# Mutations in a nanobody against Frd2 domain-containing protein

Target, Frd2 domain-containing protein (possibly one domain of it): METGKTYVLDPAAKKRFIADCPDDNSRMVKLMEQHGSSFKVLDMCYIDGDYFVEKVEMKDGTILDSMDDADEYFELAEGEFRHFLEVDEDAPVVDTQTIHVQVNHKNAAEVIALIKATFGI

Starting nanobody, numbered sequentially along the chain: QVQLQESGGGLVQPGGSLRLSCAASGRTFSSHAMGWFRQAPGKGREFVASISWNGGSTDYTDSVKGRFTISRDNAKNTMYLQMNNLKPEDTATYYCARAQRRLQTLTLRTAAHWGQGTQVTVSS

The two are predicted to dock like this:
Amino acid sequence: METGKTYVLDPAAKKRFIADCPDDNSRMVKLMEQHGSSFKVLDMCYIDGDYFVEKVEMKDGTILDSMDDADEYFELAEGEFRHFLEVDEDAPVVDTQTIHVQVNHKNAAEVIALIKATFGI
Amino acid sequence: QVQLQESGGGLVQPGGSLRLSCAASGRTFSSHAMGWFRQAPGKGREFVASISWNGGSTDYTDSVKGRFTISRDNAKNTMYLQMNNLKPEDTATYYCARAQRRLQTLTLRTAAHWGQGTQVTVSS
């Protein structure tokens, strides 16, 4: 993950992401889905050999961070980054809003749900 | 804000046992590593034991291996240190600590939240 780039939880990885830390990651999945699913990374830090995403802007403009909020606490550890897909909003297309995700048999139904959420269909 | 409170310290004879508890308030600590440090009078704070967020990995300083057991109960937001076969050199103030970041290994460098400490005294 990189500051300034946009990501979304891979729909096929949702159960594995939750399994990494069930209570906290279930909460963060609901939080992401509540605010448009995709997010732009605003801040990262590097501490003792690991990267952390500590601040994001959700698609609906909501800021989530790792500060002292109990309900909106949001943080991704480097070991969790593998579950996320980069959304390339700058890819050349005929449309003004685009997402680019890899689709396979494992995530097709979930990607359809993502498309509907992203475009308000 | 996370707050940590130790309990279970006291005076015990050599060879005796104590069980320390660390209760966490505020946010769920089930995503963070926890651990115990100790400080004897006139000395620096030293690592004793650590436990990963899910309890799957533990580490101990060499002088307590086989005598101390760290555990956690995430449903109760509580960490424990079972101390068996206590020796006079185990006499110290024991502090619980939590790692700064989710899923991070606890070391002296990564500890960001501390309890106030509980005294353990091993003496005849």
């Amino acid at each position: 993950m990189e500051t300034g780039k946009t990501y979304v939880l891979d729909p096929a990885a949702k159960k594995r992401f939750i399994a990494d830390c069930p209570d906290d990651n279930s909460r963060m999945v609901k939080l992401m889905e509540q605010h448009g699913s995709s997010f732009k990374v605003l801040d990262m830090c590097y501490i003792d050999g690991d990267y952390f995403v500590e601040k994001v802007e959700m698609k609906d403009g909501t800021i989530l961070d790792s500060m002292d909020d109990a309900d909106e606490y949001f943080e991704l550890a480097e070991g969790e980054f593998r579950h996320f897909l980069e959304v390339d909003e700058d890819a050349p297309v005929v449309d003004t809003q685009t997402i680019h995700v890899q689709v396979n048999h494992k995530n097709a139904a979930e990607v359809i749900a993502l498309i509907k959420a992203t475009f308000g269909i | 804000q996370v707050q940590l409170q130790e309990s279970g310290g006291g005076l015990v004879q050599p060879g005796g046992s104590l069980r320390l508890s660390c209760a966490a308030s505020g946010r769920t600590f089930s995503s963070h590593a926890m651990g115990w440090f100790r400080q004897a009078p006139g000395k620096g704070r030293e690592f004793v034991a650590s436990i990963s967020w899910n309890g799957g990995s533990t580490d101990y300083t060499d002088s307590v291996k086989g005598r101390f057991t760290i555990s956690r109960d995430n449903a109760k937001n509580t960490m424990y240190l079972q101390m068996n076969n206590l020796k006079p050199e185990d006499t110290a103030t024991y502090y619980c600590a939590r790692a700064q970041r989710r899923l991070q290994t606890l070391t002296l460098r990564t500890a960001a939240h501390w309890g106030q400490g509980t005294q353990v005294t091993v003496s005849s």

All structures and binding effects described here were inferred by computation, not observed in experiments.

## Tryptophan 53 to lysine, threonine 110 to tyrosine

Predicted affinity fell sharply when binder tryptophan 53 (CDR2) was changed to lysine and threonine 110 (CDR3) to tyrosine. Trp53 had rested against target Asp20, Cys21 and Pro22, and Thr110 against target Asp48. The mutant could not be placed reliably on the target, and neither mutation could be blamed alone. The starting sequence remained the working design.

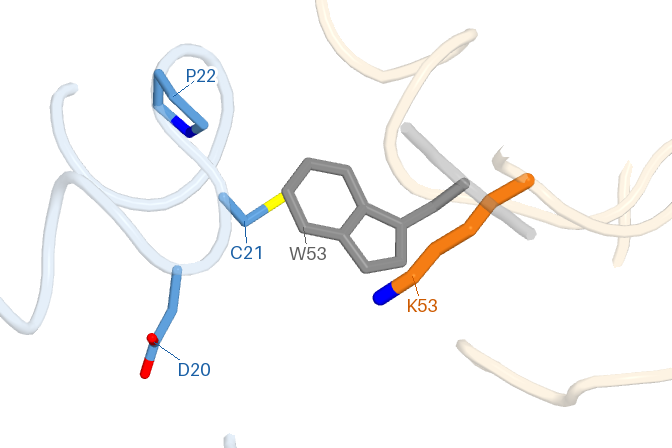
Tryptophan 53 to lysine, with the old side chain gray, the new one orange, and target Asp20, Cys21 and Pro22 blue. Each close-up shows one of several predicted models, with close polar atoms joined by dashes; the text goes by what most predictions agree on, which may be fewer bonds.

## Serine 30 to isoleucine, glutamine 104 to leucine

Mutating serine 30 (CDR1) to isoleucine and glutamine 104 (CDR3) to leucine left predicted affinity about the same. Ser30 had only grazed target Cys21 and Asp23, whereas Ile30 lay against Asp23. Leu104 met target Phe52, as the glutamine had. Elsewhere, binder Val2 and Gln100 gained contacts while Trp53 lost its contact with target Asp20. Neither mutation was kept.

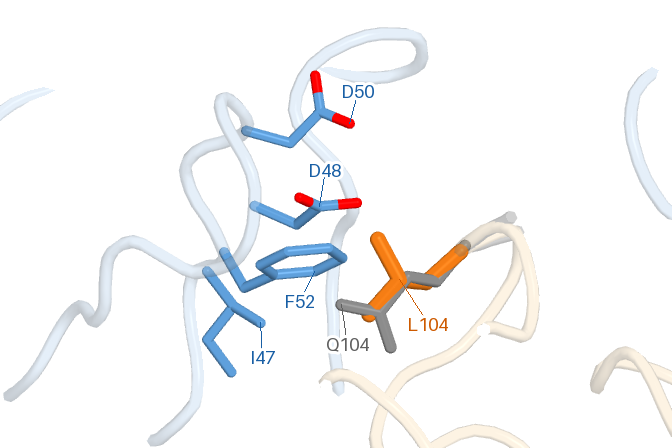
Glutamine 104 to leucine, with target Ile47, Asp48, Asp50 and Phe52.

## Serine 31 to alanine, tryptophan 53 to phenylalanine, arginine 101 to tyrosine

The mutant combining serine 31 to alanine, tryptophan 53 to phenylalanine and arginine 101 to tyrosine ranked better and became the working design. Ala31 in CDR1 stayed against target Asp24, and Phe53 touched target Asp20 and Cys21 but not Pro22.

In CDR3, Arg101 had formed salt bridges with target Glu54 and Glu75 and a hydrogen bond to Ser66. Tyr101 gave these up, kept the packing against target Ile47, Phe52 and Glu75, reached Cys45 and hydrogen-bonded to Glu54. An uncharged side chain may have suited this partly hydrophobic patch, although the gain could not be assigned to one mutation.

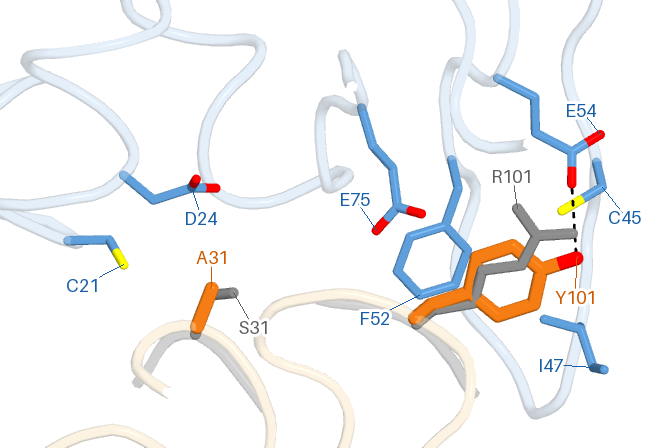
Arginine 101 to tyrosine and serine 31 to alanine, with target Asp24, Cys45, Ile47, Phe52, Glu54 and Glu75.

## Arginine 102 to histidine

Changing arginine 102 to histidine in CDR3 greatly decreased predicted affinity, and the mutation was dropped. Arg102 had made salt bridges with target Asp24 and Glu80, hydrogen-bonded to Asn25 and the Glu75 backbone, and lain against Tyr73 and Glu75. No dependable binding pose emerged for the mutant. Histidine, shorter and mostly neutral, probably could not sustain that network.

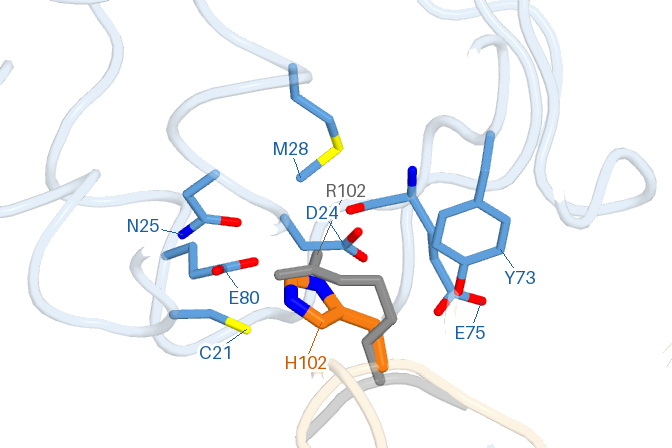
Arginine 102 to histidine, with target Asp24, Asn25, Tyr73, Glu75 and Glu80.

## Tyrosine 101 to methionine, glutamine 104 to methionine

With tyrosine 101 and glutamine 104 both changed to methionine, predicted affinity rose. Met101 lost the tyrosine's contacts with target Glu54 but still touched Cys45, Ile47, Phe52 and Glu75. Met104 kept target Phe52 and added Ile47, which binder Gln100 now also reached, while binder Arg27 stopped packing against target Asp69. Flexible nonpolar side chains plausibly fitted around target Ile47 and Phe52, though their separate shares were unknown. Both entered the working design.

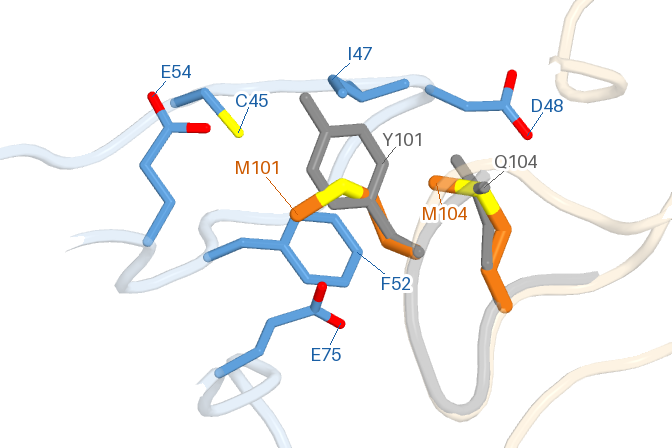
Tyrosine 101 to methionine and glutamine 104 to methionine, with target Cys45, Ile47, Phe52, Glu54 and Glu75.

## Histidine 32 to phenylalanine

Histidine 32 to phenylalanine, in CDR1, increased predicted affinity and was carried forward. His32 had hardly reached target Tyr73, whereas Phe32 packed against it. Nearby, the backbone of binder Arg27 gained hydrogen bonds with target Asp69, and binder Thr28 met target Asp24. The larger, less polar ring probably covered the tyrosine better and may have helped seat the loop.

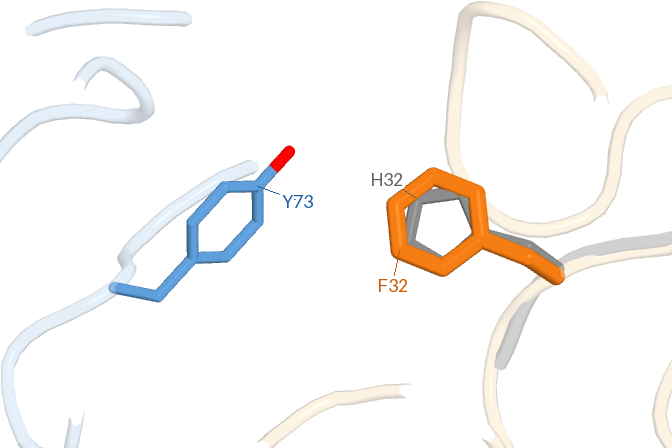
Histidine 32 to phenylalanine, with target Tyr73.

## Phenylalanine 53 to leucine

The phenylalanine 53 to leucine mutant was predicted to bind worse, so Phe53 stayed. Both side chains touched target Cys21, but CDR1 lost contacts: a hydrogen bond from binder Arg27 to target Asp69, and the packing of binder Thr28 against target Asp24 and Asp69. A flat ring may have supported the pose better than a branched chain did.

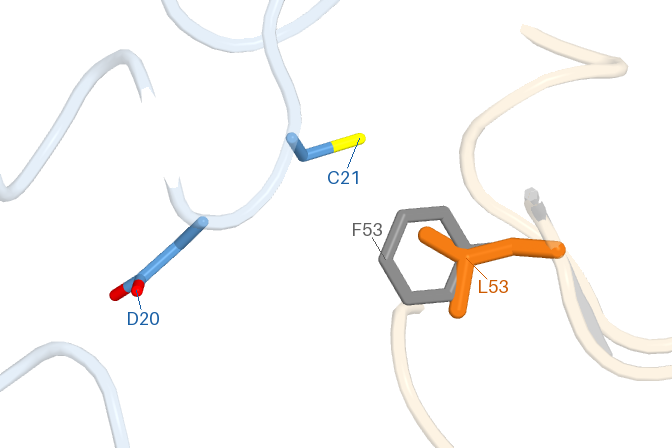
Phenylalanine 53 to leucine, with target Asp20 and Cys21.

## Phenylalanine 53 to tyrosine

Predicted affinity was essentially unchanged by phenylalanine 53 to tyrosine. The ring still lay against target Cys21, and the hydroxyl added a hydrogen bond to the backbone of target Asp20. That bond may only have repaid the cost of displacing water. The working design kept phenylalanine.

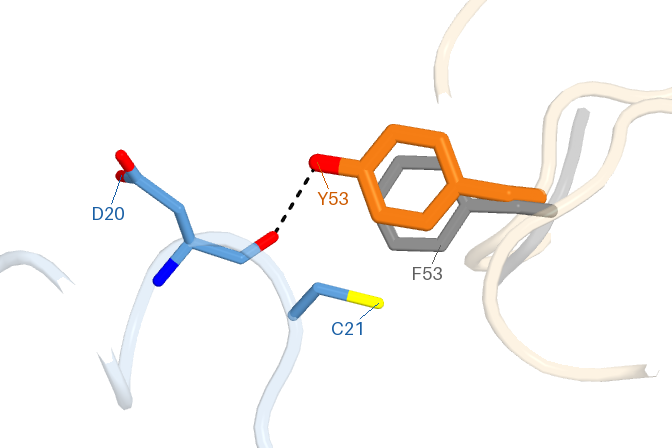
Phenylalanine 53 to tyrosine, with target Asp20 and Cys21.

## Arginine 102 to lysine

Arginine 102 to lysine ranked far worse and was discarded. Lys102 retained the salt bridges with target Asp24 and Glu80 and the hydrogen bonds to Asn25 and Glu75, but its packing shifted from Tyr73 to Cys21 and Glu80. Binder Arg27 and Thr28 each lost a hydrogen bond to target Asp69, while binder Gln1 gained one. Positive charge alone seemed insufficient, and arginine's broad, flat guanidinium group may have provided a fit that lysine could not.

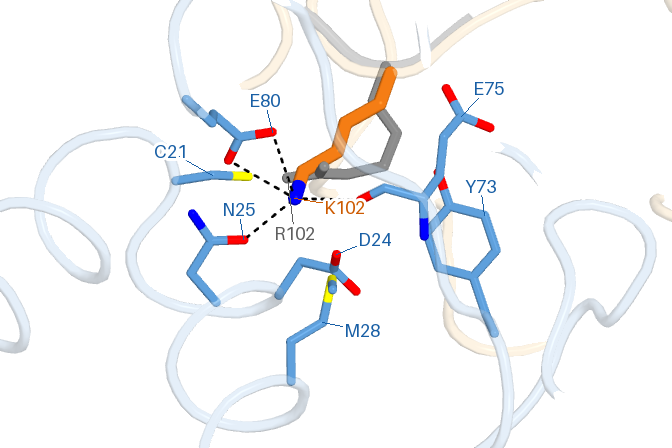
Arginine 102 to lysine, with target Cys21, Asp24, Asn25, Tyr73, Glu75 and Glu80.

## Leucine 103 to phenylalanine

Predicted affinity was lower after mutating leucine 103 to phenylalanine in CDR3, and leucine was retained. Both residues touched target Cys21, Ala77 and Glu80, so the contacts did not explain the difference. The rigid ring may have been too bulky there.

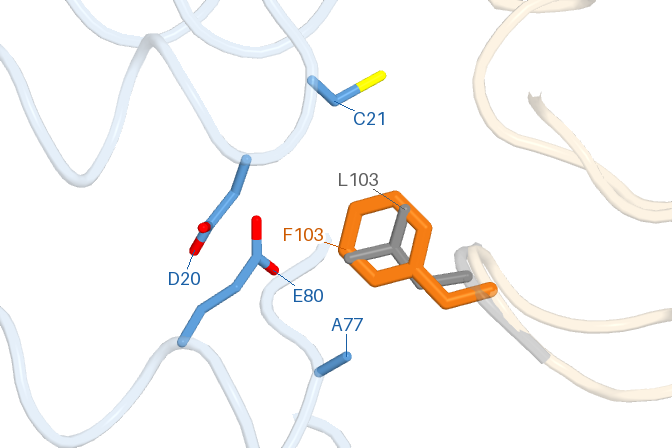
Leucine 103 to phenylalanine, with target Asp20, Cys21, Ala77 and Glu80.

## Serine 30 to arginine, threonine 110 to histidine

Together, serine 30 to arginine and threonine 110 to histidine made predicted affinity fall steeply. Arg30 gained a salt bridge with target Asp23, and His110 touched target Ile47 as well as Asp48. However, binder Arg27 lost its backbone hydrogen bonds with target Asp69 and its contact with Ala70. Disturbing CDR1 may have outweighed the gains, though either mutation could have been responsible. Both were dropped.

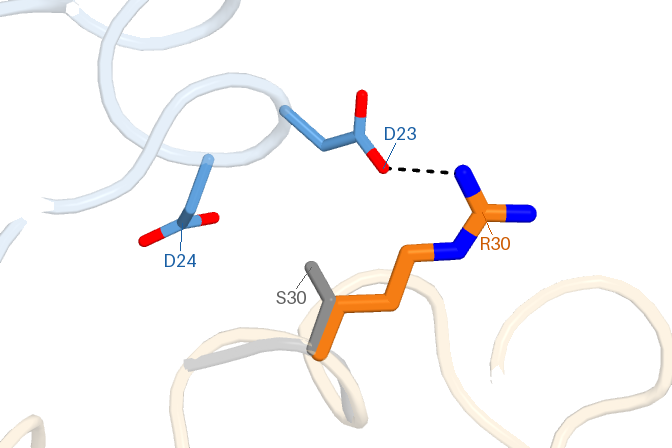
Serine 30 to arginine, with target Asp23 and Asp24.

## Phenylalanine 53 to tryptophan, methionine 101 to arginine

Returning phenylalanine 53 to tryptophan and methionine 101 to arginine gave a mutant that ranked worse, leaving the working design unchanged. Trp53 only brushed target Asp20 and Cys21, whereas Phe53 had rested on Cys21. Arg101 kept the methionine's packing partners and recovered its salt bridges with target Glu54 and Glu75 and its hydrogen bond to Ser66. Looser packing at position 53, the cost of burying a charge at 101, or both could explain the loss.

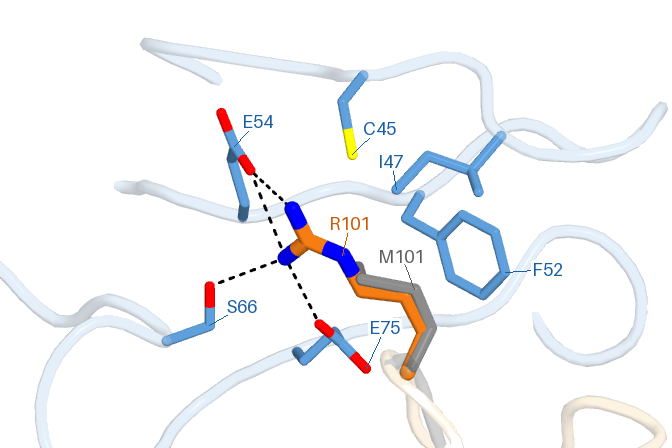
Methionine 101 to arginine, with target Ile47, Phe52, Glu54, Ser66 and Glu75.

## Serine 30 to threonine, phenylalanine 53 to tyrosine, arginine 109 to lysine

Predicted affinity decreased with serine 30 to threonine, phenylalanine 53 to tyrosine and arginine 109 to lysine, and none was kept. Thr30 met target Asp23, and Tyr53 again bonded to the backbone of target Asp20. In CDR3, Arg109 had formed a salt bridge with target Asp48, but Lys109 found no lasting partner. Since Tyr53 alone had been neutral, the lost bridge was a plausible cause, although Thr30 could not be excluded.

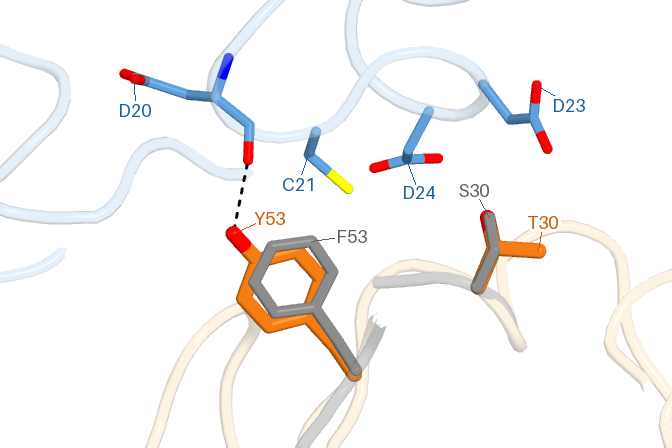
Phenylalanine 53 to tyrosine and serine 30 to threonine, with target Asp20, Cys21, Asp23 and Asp24.

## Arginine 102 to tyrosine

The arginine 102 to tyrosine mutant was predicted to bind far worse and was set aside. Its position on the target was uncertain. A neutral ring could not replace the salt bridges to target Asp24 and Glu80, which probably contributed to the loss.

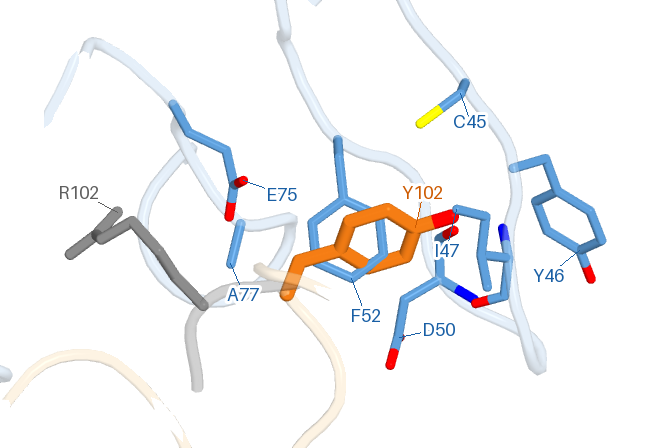
Arginine 102 to tyrosine, overlaid on the earlier design's pose, with target Cys45, Ile47, Phe52, Glu75 and Ala77.

## Serine 30 to glutamate, arginine 102 to glycine

Predicted affinity was much lower with serine 30 to glutamate and arginine 102 to glycine, and neither was adopted. No trustworthy model of the complex emerged. Glycine removed all of the arginine's side-chain contacts, the likelier cause given the other results at position 102. Glu30 may also have been repelled by target Asp23 and Asp24.

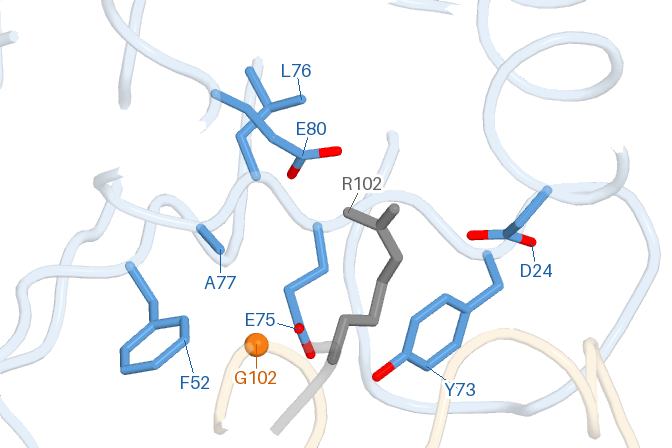
Arginine 102 to glycine, overlaid on the earlier design's pose, with target Asp24, Tyr73, Glu75 and Glu80.

## The resulting design

The best design overall was the working design reached with histidine 32 to phenylalanine. It also carried Ala31, Phe53, Met101 and Met104, ranked far better than the starting nanobody, and had a confidently predicted interface.

Its sequence: QVQLQESGGGLVQPGGSLRLSCAASGRTFSAFAMGWFRQAPGKGREFVASISFNGGSTDYTDSVKGRFTISRDNAKNTMYLQMNNLKPEDTATYYCARAQMRLMTLTLRTAAHWGQGTQVTVSS

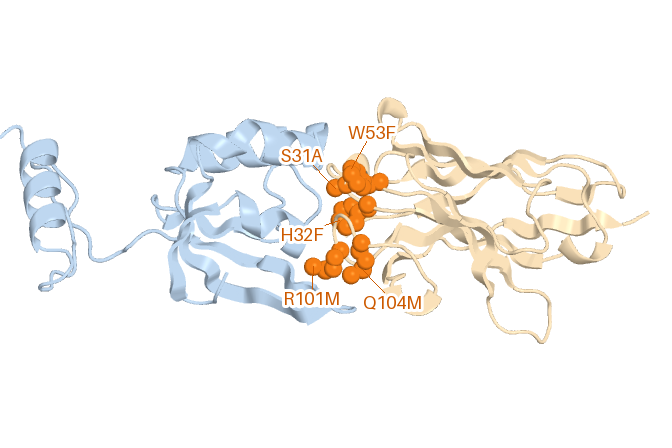
The whole final complex, with the target pale blue, the binder pale orange and side chains that differ from the start as orange spheres.

## What the predictions favored

Above all, the predictions favored arginine at binder position 102, bridging target Asp24 and Glu80 and lying against Tyr73. Around it they favored nonpolar side chains: leucine rather than phenylalanine at 103, and methionines at 101 and 104, introduced as a pair, over target Ile47 and Phe52. Binder Arg109 appeared worth keeping for its salt bridge with target Asp48.

Outside CDR3, they favored phenylalanine at 32 against target Tyr73, phenylalanine or tyrosine rather than leucine at 53 against target Cys21, and intact hydrogen bonds from binder Arg27 and Thr28 to target Asp69.

The clearest change to avoid was replacing Arg102, even with lysine. Larger residues at 30 and rings at 110 never appeared in a better-ranked mutant, though they were only tried in combinations. Although the site was acidic, mutants that added salt bridges ranked worse, so the predictions favored close packing over extra positive charge.